The target is an arsenate reductase from Bacteroidota, or possibly one domain of it. The site lies mainly on the helix running from R20 to I29 and on a neighboring patch formed by P112, T113 and F116. The binder is a 118-residue nanobody, numbered sequentially rather than by an antibody scheme.

Target sequence: MHLRNEELTLLYNANNSRDRQTLAMAMTITSHINKQEVNSVNISGTMFRLMVDRLQTDPKRLLNKADLEYQRIHRGSEYNTAIWLEAIKRRPELLRAPVAMYRGKAIICDTPTSIFRLVGPASATA

Starting nanobody: QVQLQESGGGLVQAGGSLRLSCAASGTTFIIYAAGWYRQAPGKERELVAGILNDGSPAYADSVKSRFTISRDNAKNTVYLQMNSLKPEDTAVYYCAAVFSGDLRRLYWGQGTQVTVSS

The predicted pose of the binder on its target:
């Protein structure tokens, strides 16, 4: 069975220095990183939806509430990950912080060292 | 050619301390991020501590409060101060680093043995 599940997926903005620090910290966790860089035309919508589904917190925390696009995409109480991803692609600054998924859990990396929360002995406490 | 050289390992009694060093050479770029890993026989290599270019540290829960990671940018060196050592800390300790000029590649040291006797 498995062994390729050591991959870490990171959604980040390469133009943001804190996001680049987060990538560098992720590299110290594993050499197998699936980089979902928001300025790239090849961002996976399927992977974005999976990361949002695996968050243990309100997905709206992904978004920078101070950005002008925020109000346009949050009309009413519903959210749509495809709309969110397209908005982030138009304005990468809408992504408030990197999102990382590792070993079936996803977190929002509020600081570059937050990514260590995905690393645990046997994953019992992550 | 870029190299990371670990030093400071050895044999120590439980409750004792060791300081590991990881010095980078063969490059003009500074360490941008670095980590200390350890691997005991028959176990997966695990990350125990990491540090960013601005000095911000992170620790695995198993070593929190006992280990301190630090850096000296003038020497392009990262340190791991290990206090209150336990027999379960016995492992080969590896340094790994990403340099400011190439965020696509992780460099590894050769490892240093730490043995904690009871």
């Amino acid at each position: 069975m498995h062994l390729r599940n050591e991959e870490l997926t990171l959604l980040y903005n390469a133009n943001n220095s804190r996001d680049r620090q987060t990538l560098a910290m992720a590299m110290t966790i594993t050499s197998h990183i699936n980089k979902q860089e928001v300025n790239s035309v090849n961002i996976s919508g399927t992977m974005f939806r999976l990361m949002v589904d695996r968050l243990q917190t309100d997905p709206k925390r992904l978004l920078n509430k101070a950005d002008l696009e925020y109000q346009r995409i949050h009309r009413g109480s519903e959210y749509n990950t495809a709309i969110w991803l397209e908005a982030i692609k138009r304005r990468p600054e809408l992504l408030r912080a990197p999102v990382a998924m590792y070993r079936g859990k996803a977190i929002i990396c509020d600081t570059p060292t937050s990514i260590f929360r995905l690393v645990g002995p046997a994953s019992a406490t992550a | 050619q870029v190299q990371l050289q670990e030093s400071g390992g050895g044999l120590v009694q439980a409750g004792g301390s060791l300081r590991l060093s990881c010095a980078a050479s063969g490059t003009t770029f500074i360490i941008y991020a670095a980590g200390w890993y350890r691997q005991a026989p028959g176990k997966e290599r695990e990350l125990v501590a990491g540090i960013l270019n601005d000095g911000s540290p992170a620790y695995a829960d198993s070593v929190k409060s006992r280990f301190t990671i630090s850096r000296d940018n003038a020497k392009n060196t990262v340190y791991l101060q290990m206090n209150s050592l336990k027999p379960e800390d016995t492992a080969v300790y590896y340094c790994a680093a990403v340099f400011s000029g190439d965020l696509r590649r992780l460099y590894w040291g050769q490892g240093t043995q730490v043995t904690v006797s009871s």

All structures and binding effects here are computed, not measured, and may be mistaken. Each candidate is made from the best design so far and compared with it, and its mutations carry forward only if it improves on that design. Mutations are always in the nanobody.

The first candidate is L103F, in CDR3, where the leucine only grazes the target's M27 and K35. The score is essentially unchanged. The phenylalanine rests against the target's A24, but that contact brings no evident gain.

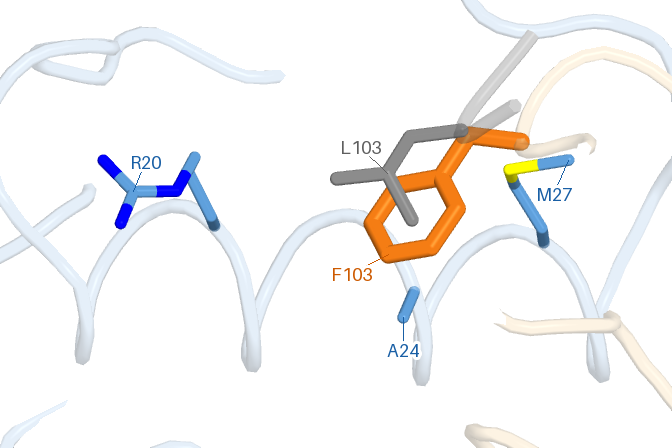
L103F beside the target's R20, A24 and M27, with the old side chain gray, the new one orange and target residues blue. Dashes in these pictures mark polar contacts in a single prediction; the text follows the consensus of the predictions, so the two can differ.

L106K replaces a CDR3 leucine lying against the target's M27. Predicted binding stays about level. The lysine hydrogen-bonds to the backbone of M27, so a polar contact may be making up for the nonpolar one.

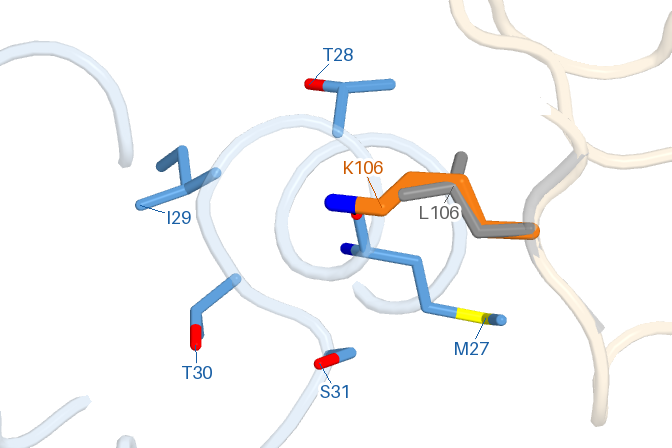
L106K with the target's M27, T28, I29, T30 and S31.

Next comes Y32L+L52I. In CDR1, Y32 rests on the target's Q21 and A24, while in CDR2, L52 meets the target's Q21, M25, P112 and T113. This candidate is predicted to bind more tightly and becomes the best design so far. L32 retains the tyrosine's partners and adds R20, I52 concentrates on M25 and P112, and the nanobody's V98 gains contact with A24. Compact aliphatic side chains may let the loops settle against the helix, though neither mutation can be credited alone.

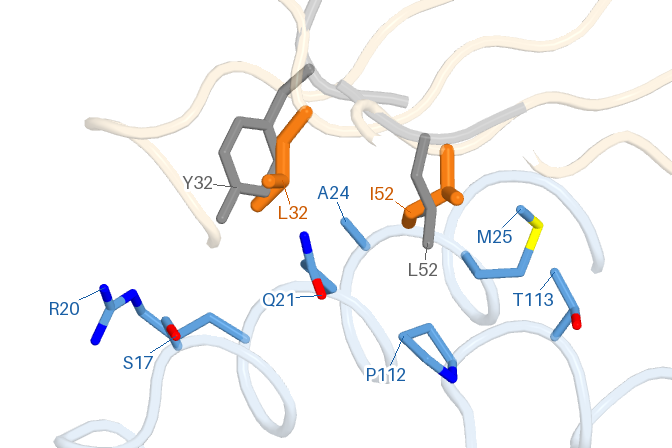
Y32L+L52I among the target's R20, Q21, A24, M25, P112 and T113.

A33L enlarges a CDR1 alanine that sits against the target's A24. The mutation is computed to be highly unfavorable. No reliable binding pose emerges, so there are no new contacts to read. Two alanines can approach very closely, and a leucine probably cannot fit in that space.

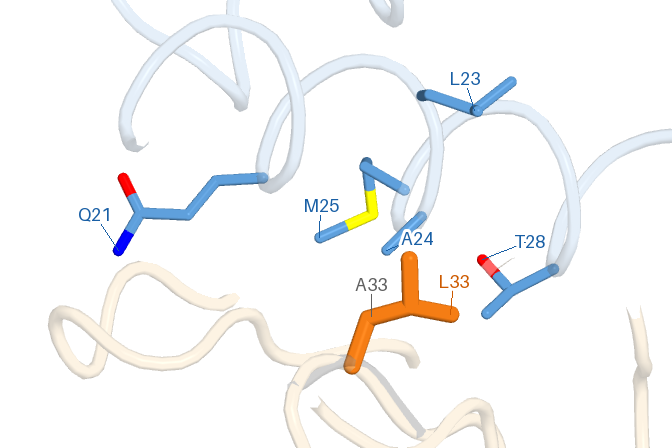
A33L laid onto the earlier design's pose, near the target's Q21, A24, M25 and T28.

In CDR3, V98F changes a valine nestled against the target's A24 and M27. Predicted binding is far weaker, and the nanobody cannot be placed with confidence. The likely cause is again crowding, with an aromatic ring too large for the gap beside the helix.

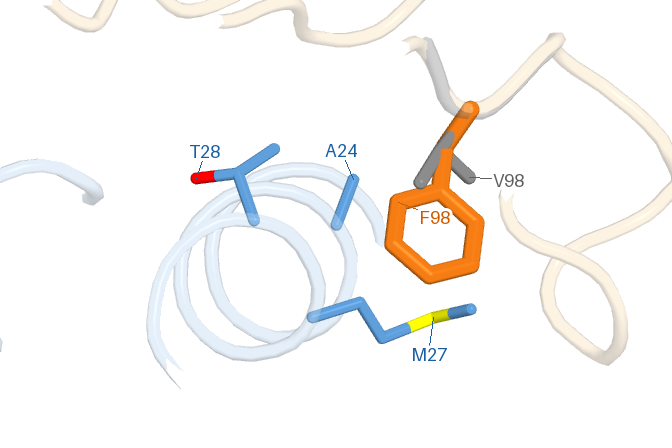
V98F overlaid on the earlier design's pose, with the target's A24, M27 and T28.

A58L alters a CDR2 alanine in contact with the target's F116. By the score, it is neither superior nor inferior. The leucine reaches M25 as well as F116, and the nanobody's L47 picks up the target's M1. There seems to be room here, but little reward for filling it.

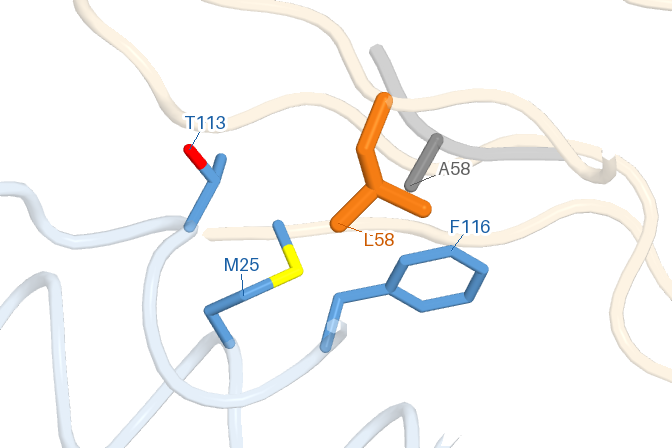
A58L with the target's M25, T113 and F116.

I52M swaps out the isoleucine lying on the target's M25 and P112. The candidate is predicted to bind more weakly. Methionine keeps both partners and adds the target's Q21, but the nanobody's N53 loses its hydrogen bond to Q21. The longer, more flexible chain may disturb its neighbor's polar contact.

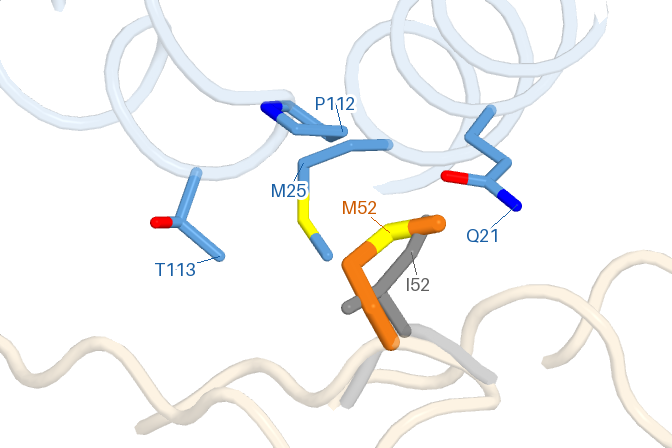
I52M near the target's Q21, M25, P112 and T113.

L103V shortens a leucine that, in the best design so far, lies against the target's R20 and L23. It is far inferior by the score. Valine only skims L23 and M27, and probably lacks the reach to cover L23 and the hydrocarbon stem of R20.

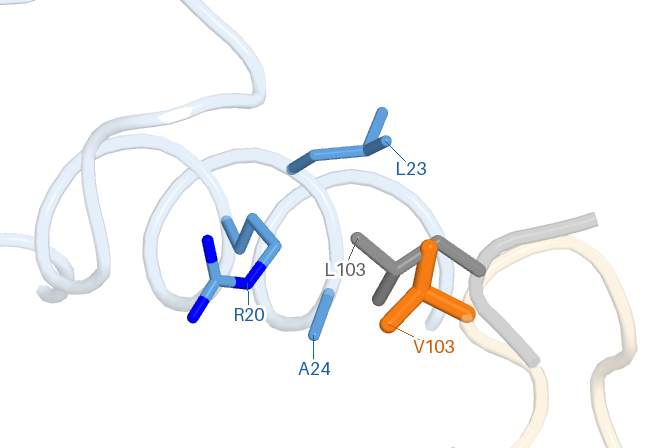
L103V facing the target's R20, L23 and A24.

Y59R+L103I changes that same leucine along with a CDR2 tyrosine that has no consistent target contact. Together they are computed to be strongly unfavorable. R59 brushes the target's F116 and P121, and I103 only skims L23 and M27. The nanobody's Y37 gains contacts with the target's T28 and I29 backbone, while L32 loses Q21. Isoleucine, like valine, branches close to the backbone, so shape may matter as well as size at 103, although R59 could share the blame.

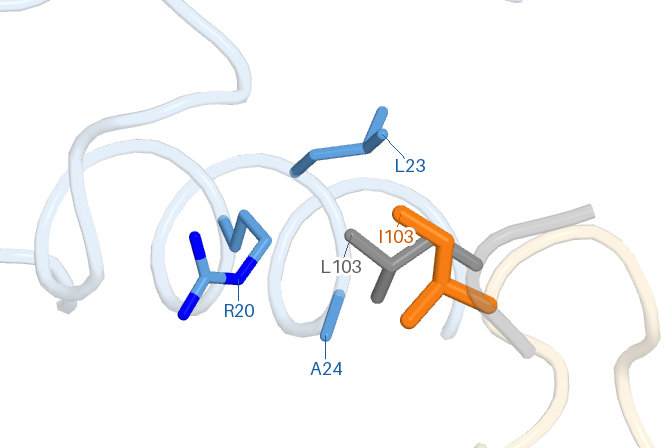
L103I with the target's R20, L23 and A24.

L103V+R104K again replaces the leucine on the target's R20 and L23, together with an arginine at the fringe of the target's M27 and K35. Weaker binding is predicted. Both new side chains merely graze M27, and the nanobody's L106 gains M27 while L32 loses Q21. The lost leucine packing is a likely cause, but the contacts do not clearly explain why the drop is smaller than for L103V alone.

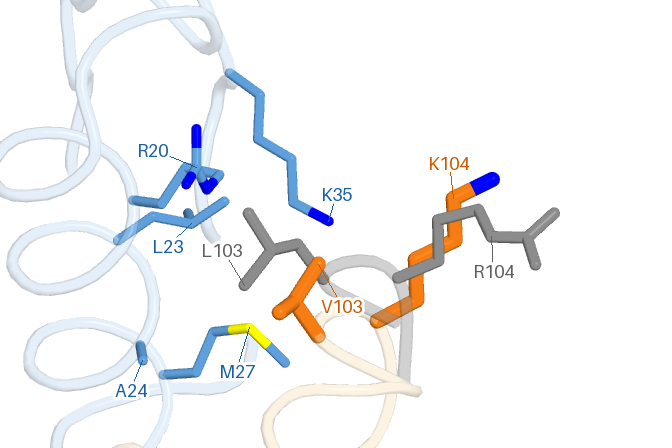
L103V+R104K with the target's R20, L23, A24, M27 and K35.

Y59F removes the hydroxyl from the tyrosine that has no regular partner on the target. The computed effect is neutral. Phenylalanine just brushes the target's F116, which suggests that the hydroxyl contributes little.

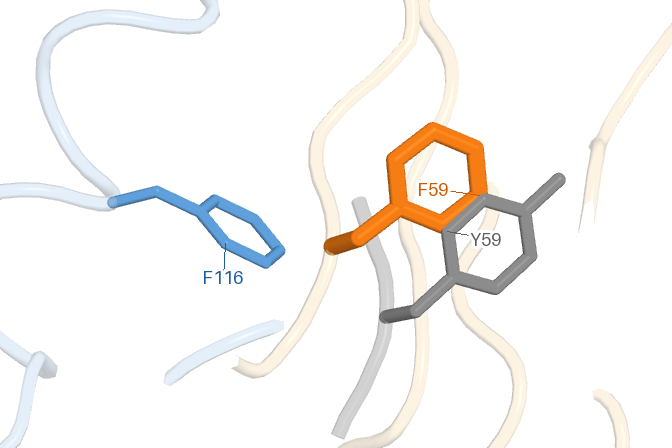
Y59F beside the target's F116.

L32Y+Y59V restores the original tyrosine in place of the leucine on the target's R20, Q21 and A24, and shrinks the largely unengaged Y59. The pair is inferior by the score. Y32 keeps Q21 and A24 but not R20, and V59 hardly reaches F116. The nanobody's V98 loses A24 and L103 loses R20, while its Y37 and W108 gain the target's L3. The ring at 32 may hold CDR3 away from the helix, though its effect cannot be separated from that of V59.

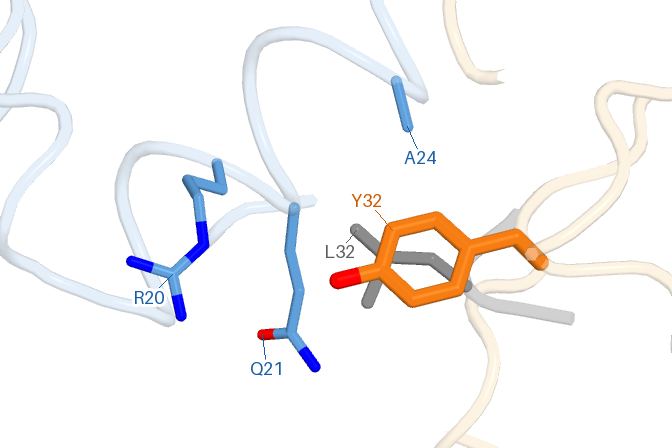
L32Y against the target's R20, Q21 and A24.

A34H puts histidine in place of a CDR1 alanine with only a glancing contact to the target's T28. Predicted binding hardly moves. The histidine is just as marginal, and although the nanobody's L32 loses Q21, the extra bulk appears to be tolerated.

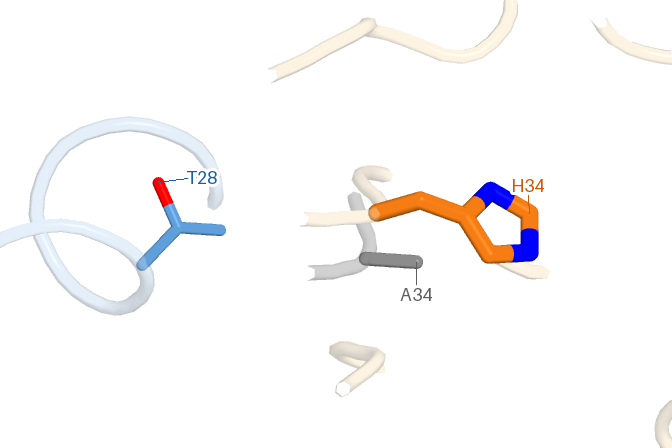
A34H near the target's T28.

L32N substitutes a polar side chain of similar size for the leucine on the target's R20, Q21 and A24. The change is computed to be unfavorable. Asparagine hydrogen-bonds to Q21 and the pose shifts, with the nanobody's N53 settling against Q21, V98 losing A24 and L103 losing R20. Those same losses accompany tyrosine at 32, so leucine may help to seat CDR3 in a way that a hydrogen bond cannot replace.

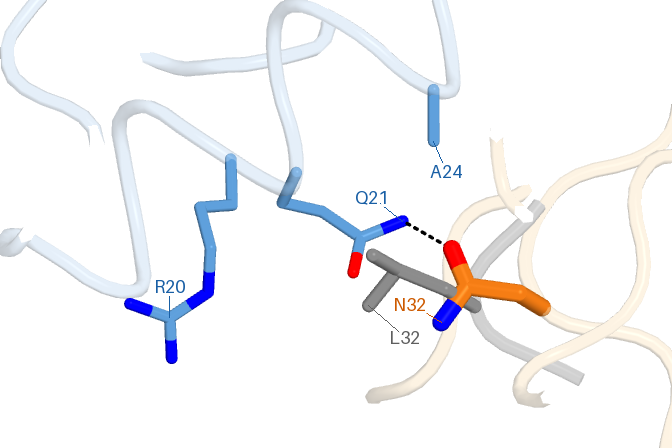
L32N with the target's R20, Q21 and A24.

I51L+R105N changes two residues that scarcely meet the target, I51 near its M25 and R105 near its M27. This candidate is predicted to bind far more weakly. Both replacements remain peripheral, yet the nanobody's L32 and N53 lose Q21 and V98 loses A24. Its Y37 and W108 gain the target's L3, and L106 gains M27. The effect is probably indirect, perhaps through loop shape, and cannot be assigned to either mutation.

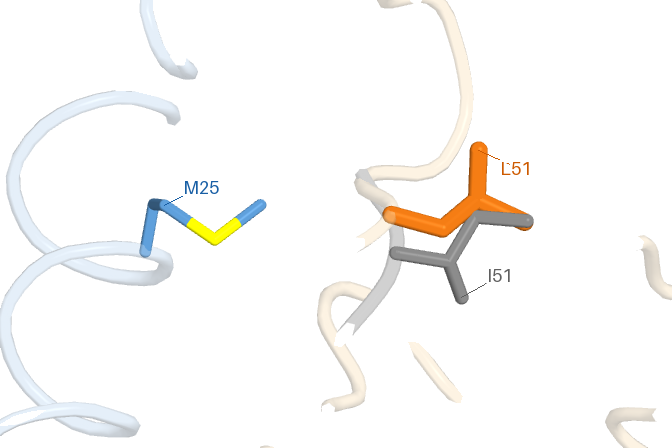
I51L beside the target's M25.

G35T adds a side chain at the end of CDR1, where glycine makes only faint contact with the target's T28. The candidate is superior by the score, and the mutation is carried forward. The new threonine hydrogen-bonds to T28. It probably fills a small gap while giving that polar residue a partner.

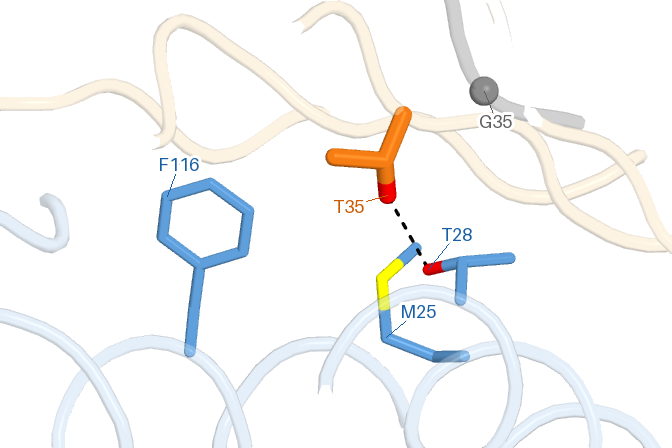
G35T with the target's M25, T28 and F116.

P57H+R105Y replaces a CDR2 proline at the edge of the target's T113 and the arginine at the edge of its M27. The computed result is about even. Both new rings stay on the margins, while the nanobody's L32 loses Q21, A58 loses T113 and L103 loses L23. The contacts do not explain why these losses cost so little.

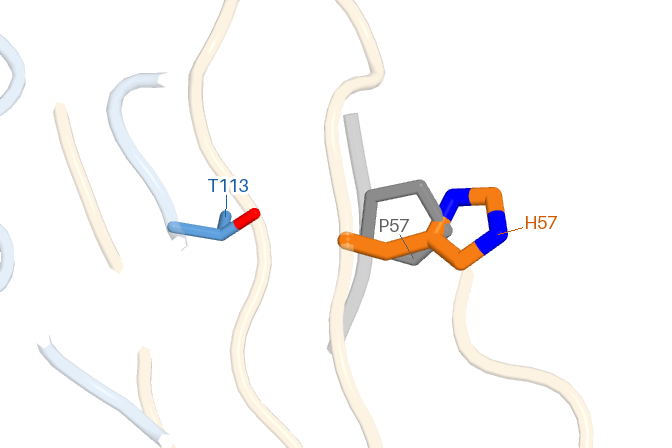
P57H next to the target's T113.

The best design overall carries Y32L+G35T+L52I. It is predicted to bind far more tightly than the starting nanobody, and its interface is modelled with confidence.

Final nanobody: QVQLQESGGGLVQAGGSLRLSCAASGTTFIILAATWYRQAPGKERELVAGIINDGSPAYADSVKSRFTISRDNAKNTVYLQMNSLKPEDTAVYYCAAVFSGDLRRLYWGQGTQVTVSS

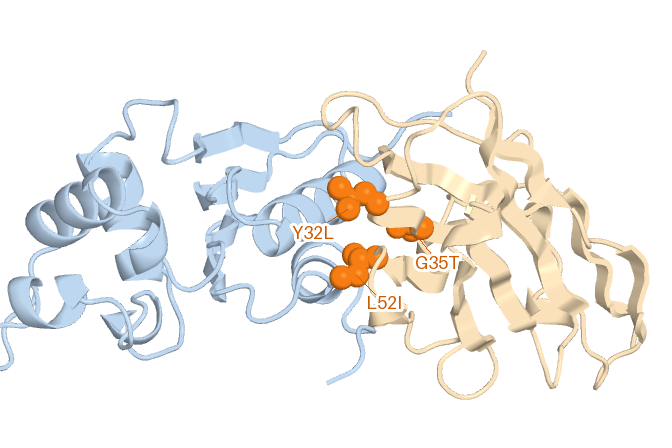
The whole final complex, with the target pale blue, the nanobody pale orange and the side chains that differ from the start as orange spheres.

Against this target, the predictions favor a close, mostly nonpolar fit along the helix. The target's A24 is central, met by the nanobody's L32, A33 and V98, with leucine preferred at 32 and small side chains at 33 and 98. Leucine at 103 covers the target's R20 and L23, and isoleucine at 52 suits its M25 and P112. The nanobody's L47 and A58 cover the target's F116, and L106 rests on its T28. Polar groups are favored where they complement this packing, with the nanobody's T35 bonding to the target's T28, Y37 to the T28 backbone, and N53 to Q21.

The predictions argue against bulk at nanobody positions 33 and 98, asparagine and probably tyrosine at 32, methionine at 52, and valine and probably isoleucine at 103. Larger side chains at 34 and 58 are tolerated without computed benefit. Even peripheral residues call for care, since changing 51 and 105 together is predicted to weaken binding greatly.